The target is the molybdopterin synthase sulfur carrier subunit from an Actinomycetes bacterium.

Target sequence: MQQVQVHLFAGARATSSDVIEVSPGTLTSVLEQCIAKYPSLSQAIPQCAYLVNGLTCGDMEQEISAGSRVDVLPRFAGGA

Starting minibinder sequence: NRRGSSSSSERRVRAIILLALAYLYDFLEKLKRRNGGKDPEIAALEAKIEDVIRKVIDGEASIDELIREFPELIREMPRIVAEIARQ

A model of the two together, with the target as the first chain:
Amino acid sequence: MQQVQVHLFAGARATSSDVIEVSPGTLTSVLEQCIAKYPSLSQAIPQCAYLVNGLTCGDMEQEISAGSRVDVLPRFAGGA
Amino acid sequence: NRRGSSSSSERRVRAIILLALAYLYDFLEKLKRRNGGKDPEIAALEAKIEDVIRKVIDGEASIDELIREFPELIREMPRIVAEIARQ
């Protein structure tokens, strides 16, 4: 079964790998699977923005299909 | 314009710009580590990228603003642009 590829950028990364493969599910489930594999991501991921197949996604309950790409980007909320 | 309903093309352009900025930020973090993590010029560029990424994600920036701001950001940091070109 094809998985979801999660690409982590810069401050979101806590591994030697830029990509994590996880099972399909909601965006919440996809991100929780990443944290389960690399617990240090629990601090960074909630502060990130997410792209699903190249489109911004703010819906944490959106279903992410097998073969999808999720990009996790630094958000830098409010740091002025 | 971004306000109201977004077109597919506008969302795609924003995503492309966000990804380009994220890759640049990732490269700058790597370059900063090579300099011992204390490069004020890199840090200044990172702060500007952070602000642009935040504005795009929060919907505060239009495509026209992104196109205008990106070249100006590059012009401010000629040493860093030269480092990027060598990679």

All structures and effects described here come from a structural model, so they are plausible predictions that no measurement has confirmed.

## Step 1: L18W and Y23F

Swapping L18W and Y23F into the binder's first helix decreased predicted affinity, and the starting design remained the incumbent. L18 had rested against the target's L51 and L73, and Y23 against its F9, all on strands. The variant could not be placed reliably, so its contacts were unknown. Tryptophan may have been too bulky for the leucine's place, or the tyrosine hydroxyl may have mattered.

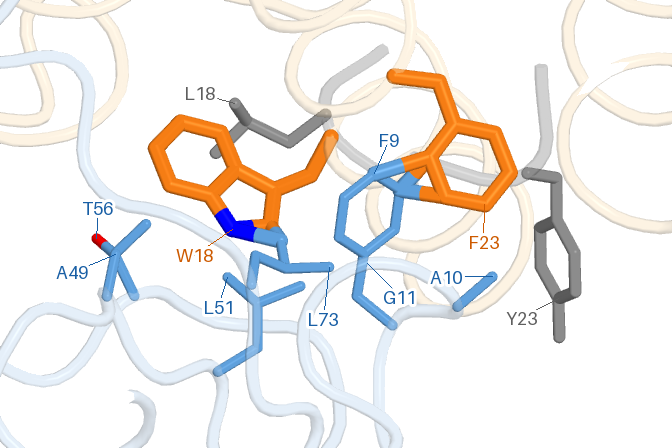
L18W and Y23F near target F9, L51 and L73, with old side chains in gray, new ones in orange and target residues in blue. Throughout, dashed lines are the polar contacts of just the one model drawn; a bond that most other predictions lack is treated as absent in the text.

## Step 2: A15P and A22I

Predicted affinity fell with A15P and A22I, also in the first helix, and both were dropped. A15 had lain against the target's loop residue G54, and A22 against its F9. No dependable binding position emerged. Proline lacks the backbone NH that a helix uses for hydrogen bonding, making it a plausible cause, although isoleucine may also have fitted poorly.

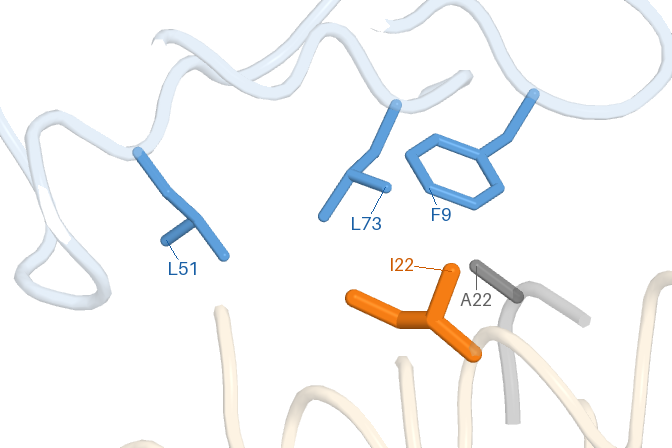
A22I beside target F9, L51 and L73.

## Step 3: E50W, I53V, R54N and I57K

The second-helix swaps E50W, I53V, R54N and I57K lowered predicted affinity and were not kept. In the incumbent, E50 and I53 had met the target's F76, R54 its A77, and I57 its A49 and R75. With the variant's placement uncertain, no single swap could be blamed. One possible problem was the lysine, which put a positive charge at a formerly nonpolar position beside the target's arginine.

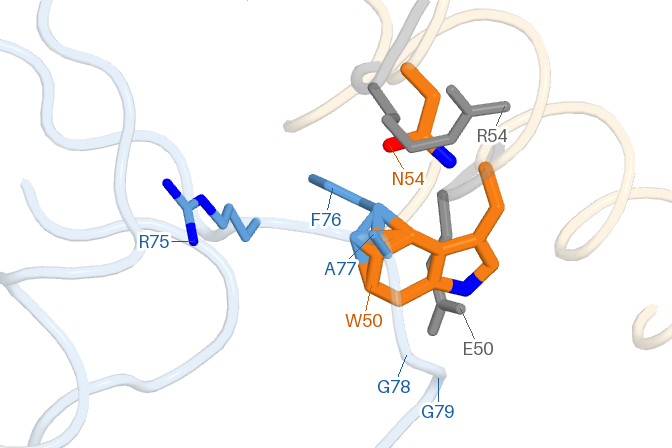
E50W and R54N by the target loop from R75 to G79.

## Step 4: A22M and I57V

With A22M and I57V, predicted affinity was essentially unchanged, and the incumbent stayed. Methionine kept the contact with target F9 and reached on to L73 and P74, whereas the shorter valine only grazed target A49, L73 and R75. Elsewhere, binder R11 gained contact with target L55, while binder L19 lost target L51 and binder D26 no longer nestled against target A10. Gains and losses may have cancelled, but position 22 evidently had room for a long, flexible side chain.

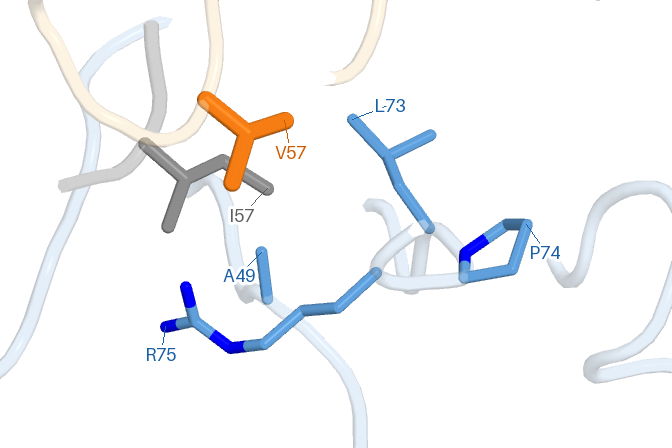
I57V next to target A49, L73, P74 and R75.

## Step 5: A22E and Y25S

A22E together with Y25S brought a decrease in predicted affinity, so neither was retained. The model could not settle on how this variant bound. Glutamate introduced a charge where alanine had touched the nonpolar target F9, and serine removed the ring that had lain against target A10 and F76. Either could have weakened the hydrophobic contact.

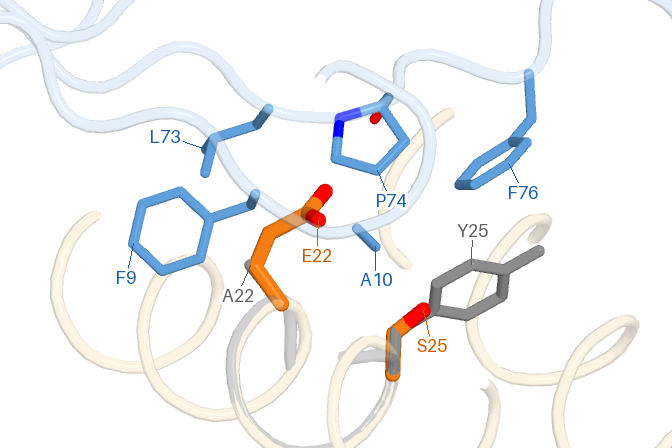
A22E and Y25S, with the variant laid onto the earlier design's pose, near target F9, A10, L73, P74 and F76.

## Step 6: R14L, L19F, D26S and R54Q

Predicted affinity decreased when R14L, L19F, D26S and R54Q were combined, and the incumbent held. R14 had made no steady contact, but L19 had sat against target F9, L51 and D71, and R54 against target A77. D26 had hydrogen-bonded to the backbone of target A10 and formed a salt bridge with target R13. Serine could not supply that charge, a reasonable suspect, though the variant had no trustworthy placement to check.

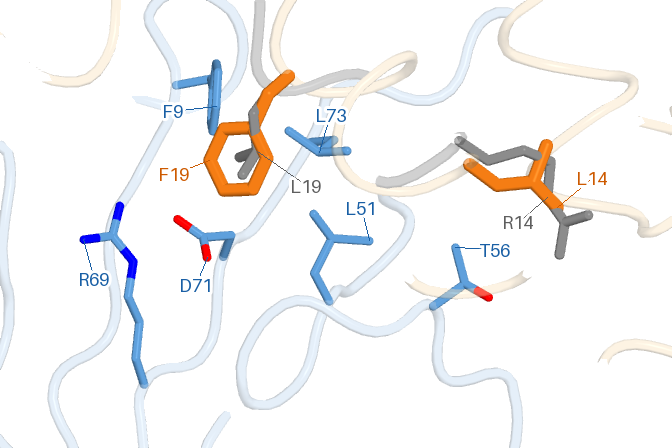
L19F and R14L, with target F9, L51, T56, R69, D71 and L73.

## Step 7: A15S and Y25H

A15S and Y25H increased predicted affinity, and this variant became the incumbent. Where alanine had touched target G54, serine lay against L55 and hydrogen-bonded to the backbone of T56. Histidine kept the tyrosine's contact with target F76 but gave up A10. Binder A22 also gained target L73, while binder D26 lost its snug fit against target A10.

The new hydrogen bond was an attractive explanation, since a small hydroxyl can pair with exposed loop backbone while adding little bulk. Neither swap was tested alone, however.

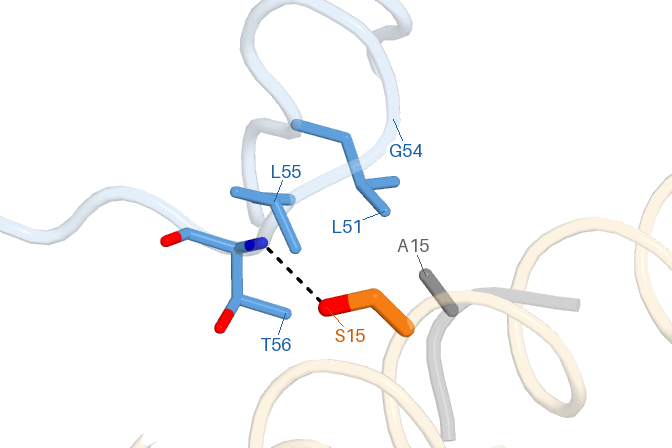
A15S by target L51, G54, L55 and T56.

## Step 8: E29V and I53M

Predicted affinity rose with E29V and I53M, and both were carried forward. E29, in the first helix, had made no steady contact, and valine just brushed target A10. In the second helix, methionine met target F76 as isoleucine had. Its flexible, sulfur-containing side chain may have fitted the aromatic ring better, but the contacts changed too little to establish a cause.

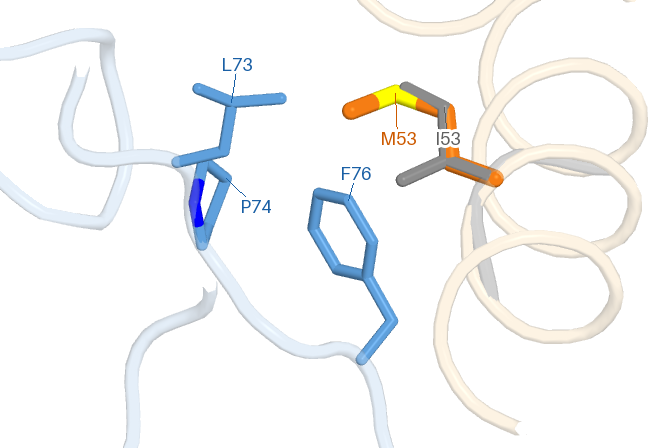
I53M beside target L73, P74 and F76.

## Step 9: A22L and D26E

A large decrease in predicted affinity followed A22L and D26E, which were discarded. A22 had touched target F9 and L73, while D26 had engaged the target's A10 backbone and R13. The variant's position on the target was unresolved. Glutamate preserved the charge, but its extra carbon may have misaligned those polar contacts. Leucine might also have fitted badly, although methionine's earlier tolerance argued against size alone.

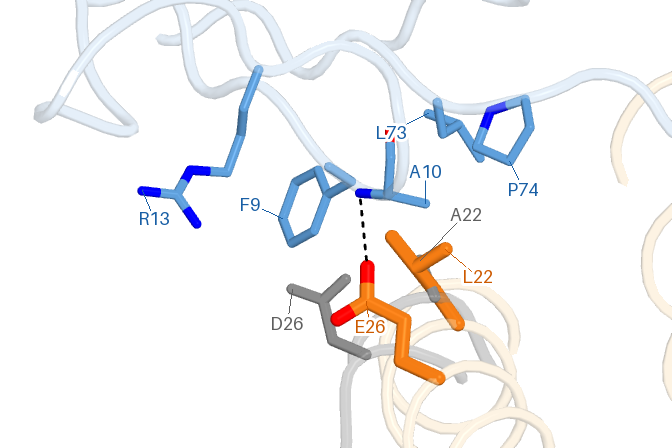
D26E and A22L near target F9, A10, R13, L73 and P74.

## Step 10: A22D and D26M

A22D and D26M cut predicted affinity sharply, leaving the incumbent in place. These swaps put a carboxylate at the position facing the target's nonpolar F9 and L73, and removed the one that had paired with its R13 and A10 backbone. Both looked like chemical mismatches, but the model gave no reliable arrangement in which to examine them.

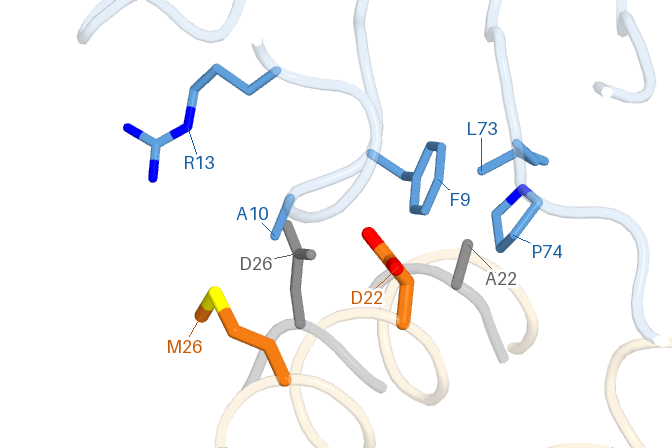
A22D and D26M, with target F9, A10, R13, L73 and P74.

## Step 11: N35L and P78R

With N35L in the first helix and P78R in the third, predicted affinity increased, giving a new incumbent. Neither position contacted the target steadily before or after. The only new interaction brought binder K30 near target R13, a pairing of like charges, so the contacts did not explain the gain. Leucine and arginine suit helices better than asparagine and proline, and may have steadied the binder's fold.

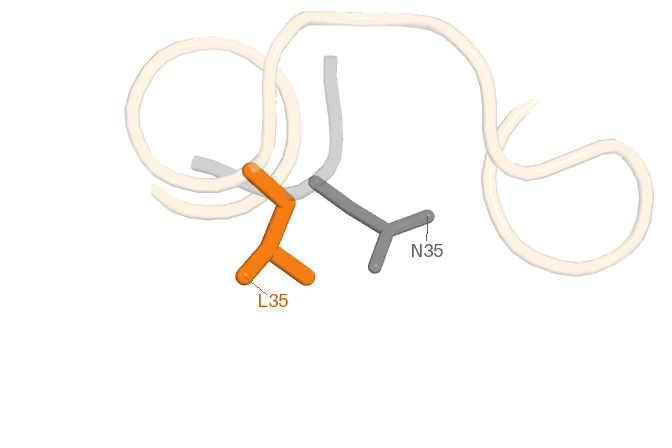
N35L, with no target residue close enough to be drawn.

## Step 12: V13E and I74A

V13E in the binder's first helix and I74A in its third left predicted affinity about level, and they were not adopted. Neither the old nor the new side chains had a steady partner on the target, consistent with the lack of effect.

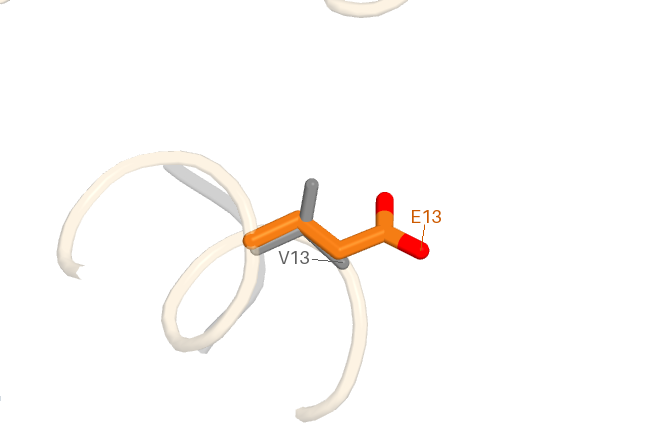
V13E, with no target residue near enough to appear.

## Step 13: S15N and E50L

Predicted affinity dropped steeply with S15N and E50L, so the incumbent stood. Asparagine touched target G54 and hydrogen-bonded to its backbone, replacing serine's contacts with L55 and T56. Leucine met target P74 and A77 as well as F76, and binder M53 also reached P74. Meanwhile, binder R12, A22 and H25 lost target L55, L73 and F76, respectively.

All these losses lay along the first helix, suggesting that one or both swaps had shifted its seating. The added nonpolar contact on the second helix did not compensate.

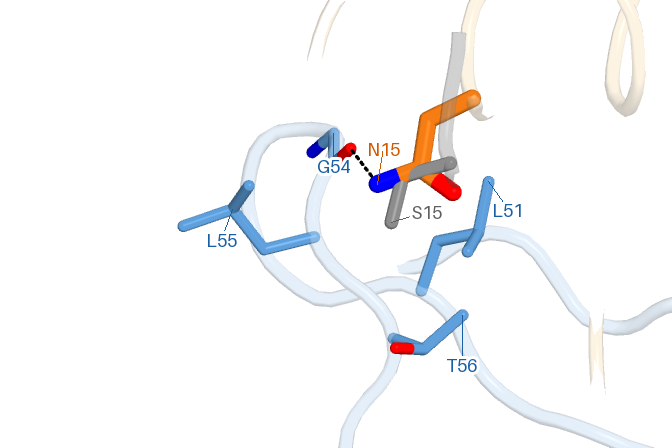
S15N by target L51, G54, L55 and T56.

## Step 14: Y23V and D26F

Y23V and D26F produced a large fall in predicted affinity and were rejected. Valine still touched target F9 but lacked the hydrogen bond that Y23 made to target R69 in the incumbent. Phenylalanine lay against target F9 and A14, forfeiting the bond to the A10 backbone and the salt bridge with R13. Binder M53 gained target P74, binder V29 lost target A10, and binder K30 moved away from target R13. Nonpolar contact apparently could not replace the lost polar bonds.

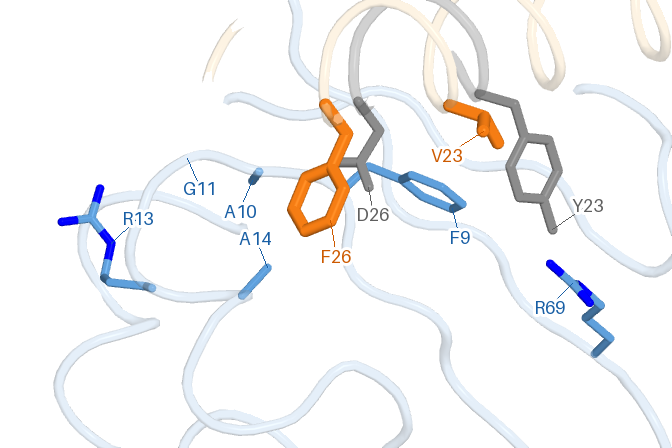
D26F and Y23V near target F9, A10, R13, A14 and R69.

## Step 15: R2P, R3D, I16R and I57L

R2P, R3D, I16R and I57L raised predicted affinity, and all were kept. Positions 2 and 3, at the binder's N-terminus, had no steady target contact either way. I16 had none either, and its replacement arginine only skimmed target G54. Leucine at 57 retained target A49 but lost R75.

Binder K30 gained a salt bridge with target D18, which may have helped. Proline and aspartate also suit the start of a helix, so the benefit could have been indirect, and no swap could be singled out.

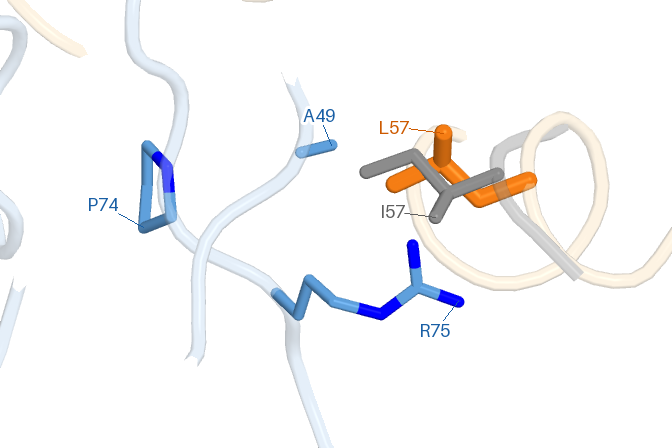
I57L next to target A49, P74 and R75.

## Step 16: A22T and K30R

Predicted affinity increased with A22T and K30R, and the variant replaced the incumbent. Threonine touched target F9 and L73, as alanine had. Arginine kept both the salt bridge with target D18 and the proximity to the like-charged R13, while binder V29 lost target A10. A closer fit or a better-shaped salt bridge was possible, but the contacts did not reveal why the pair helped.

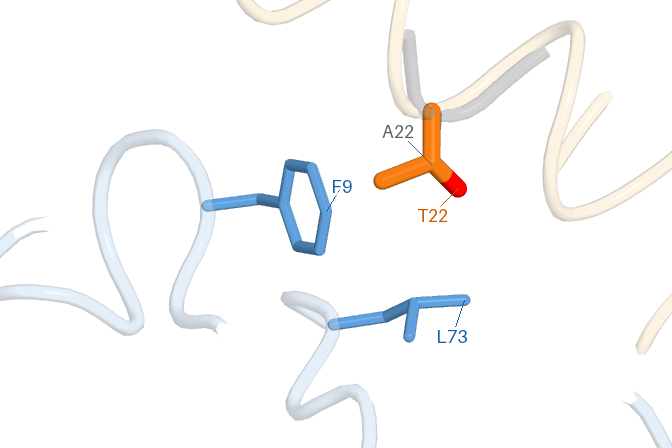
A22T beside target F9 and L73.

## The overall best design

The design from step 16 was the best, with a confidently modelled interface and predicted affinity far above that of the start. It carried the swaps from steps 7, 8, 11, 15 and 16.

Final sequence: NPDGSSSSSERRVRSRILLALTYLHDFLVRLKRRLGGKDPEIAALEAKIEDVMRKVLDGEASIDELIREFPELIREMRRIVAEIARQ

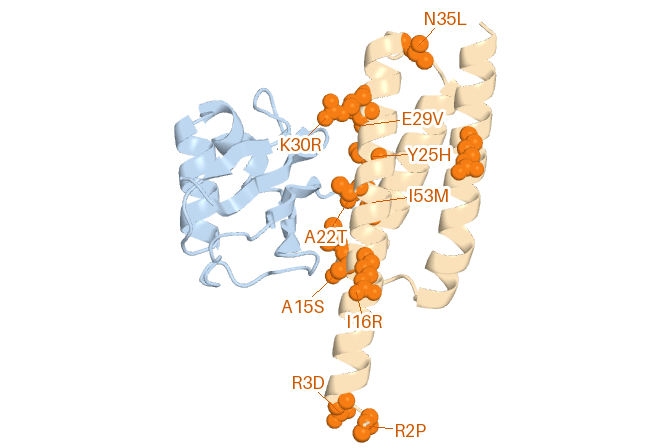
The whole final complex, with the target in pale blue, the binder in pale orange and side chains that differ from the start as orange spheres.

## What the predictions favored

The predictions favored a first helix with a largely nonpolar face against the target's strands. Leucines at binder 18 and 19 covered target L73, L51 and D71, while T22 and Y23 met target F9. Position 22 accommodated alanine, threonine or methionine. Variants with isoleucine, leucine or an acidic residue there had lower predicted affinity.

Polar contacts flanked this face. The favored residues were a small hydroxyl at binder 15 for the target's T56 backbone, tyrosine at 23 for its R69, aspartate at 26 for its A10 backbone and R13, and a positive side chain at 30 for its D18. Binder R11 also bonded to the target's T56 backbone, and binder R12 lay along target L55.

Target F76 was surrounded by the binder's H25 ring, the nonpolar M53 and the long side chains of E50 and R54. Binder L57 rested against target A49 and R75 in the final model, and binder D58 supplied an opposite charge for R75.

Every swap came with at least one other, so individual preferences remained inferences. The clearest warning was against replacing binder D26, since every variant that did so lost predicted affinity, even with glutamate. The predictions also discouraged proline or asparagine at 15, larger aromatic residues at 18 and 19, and giving up established polar bonds for extra hydrophobic contact.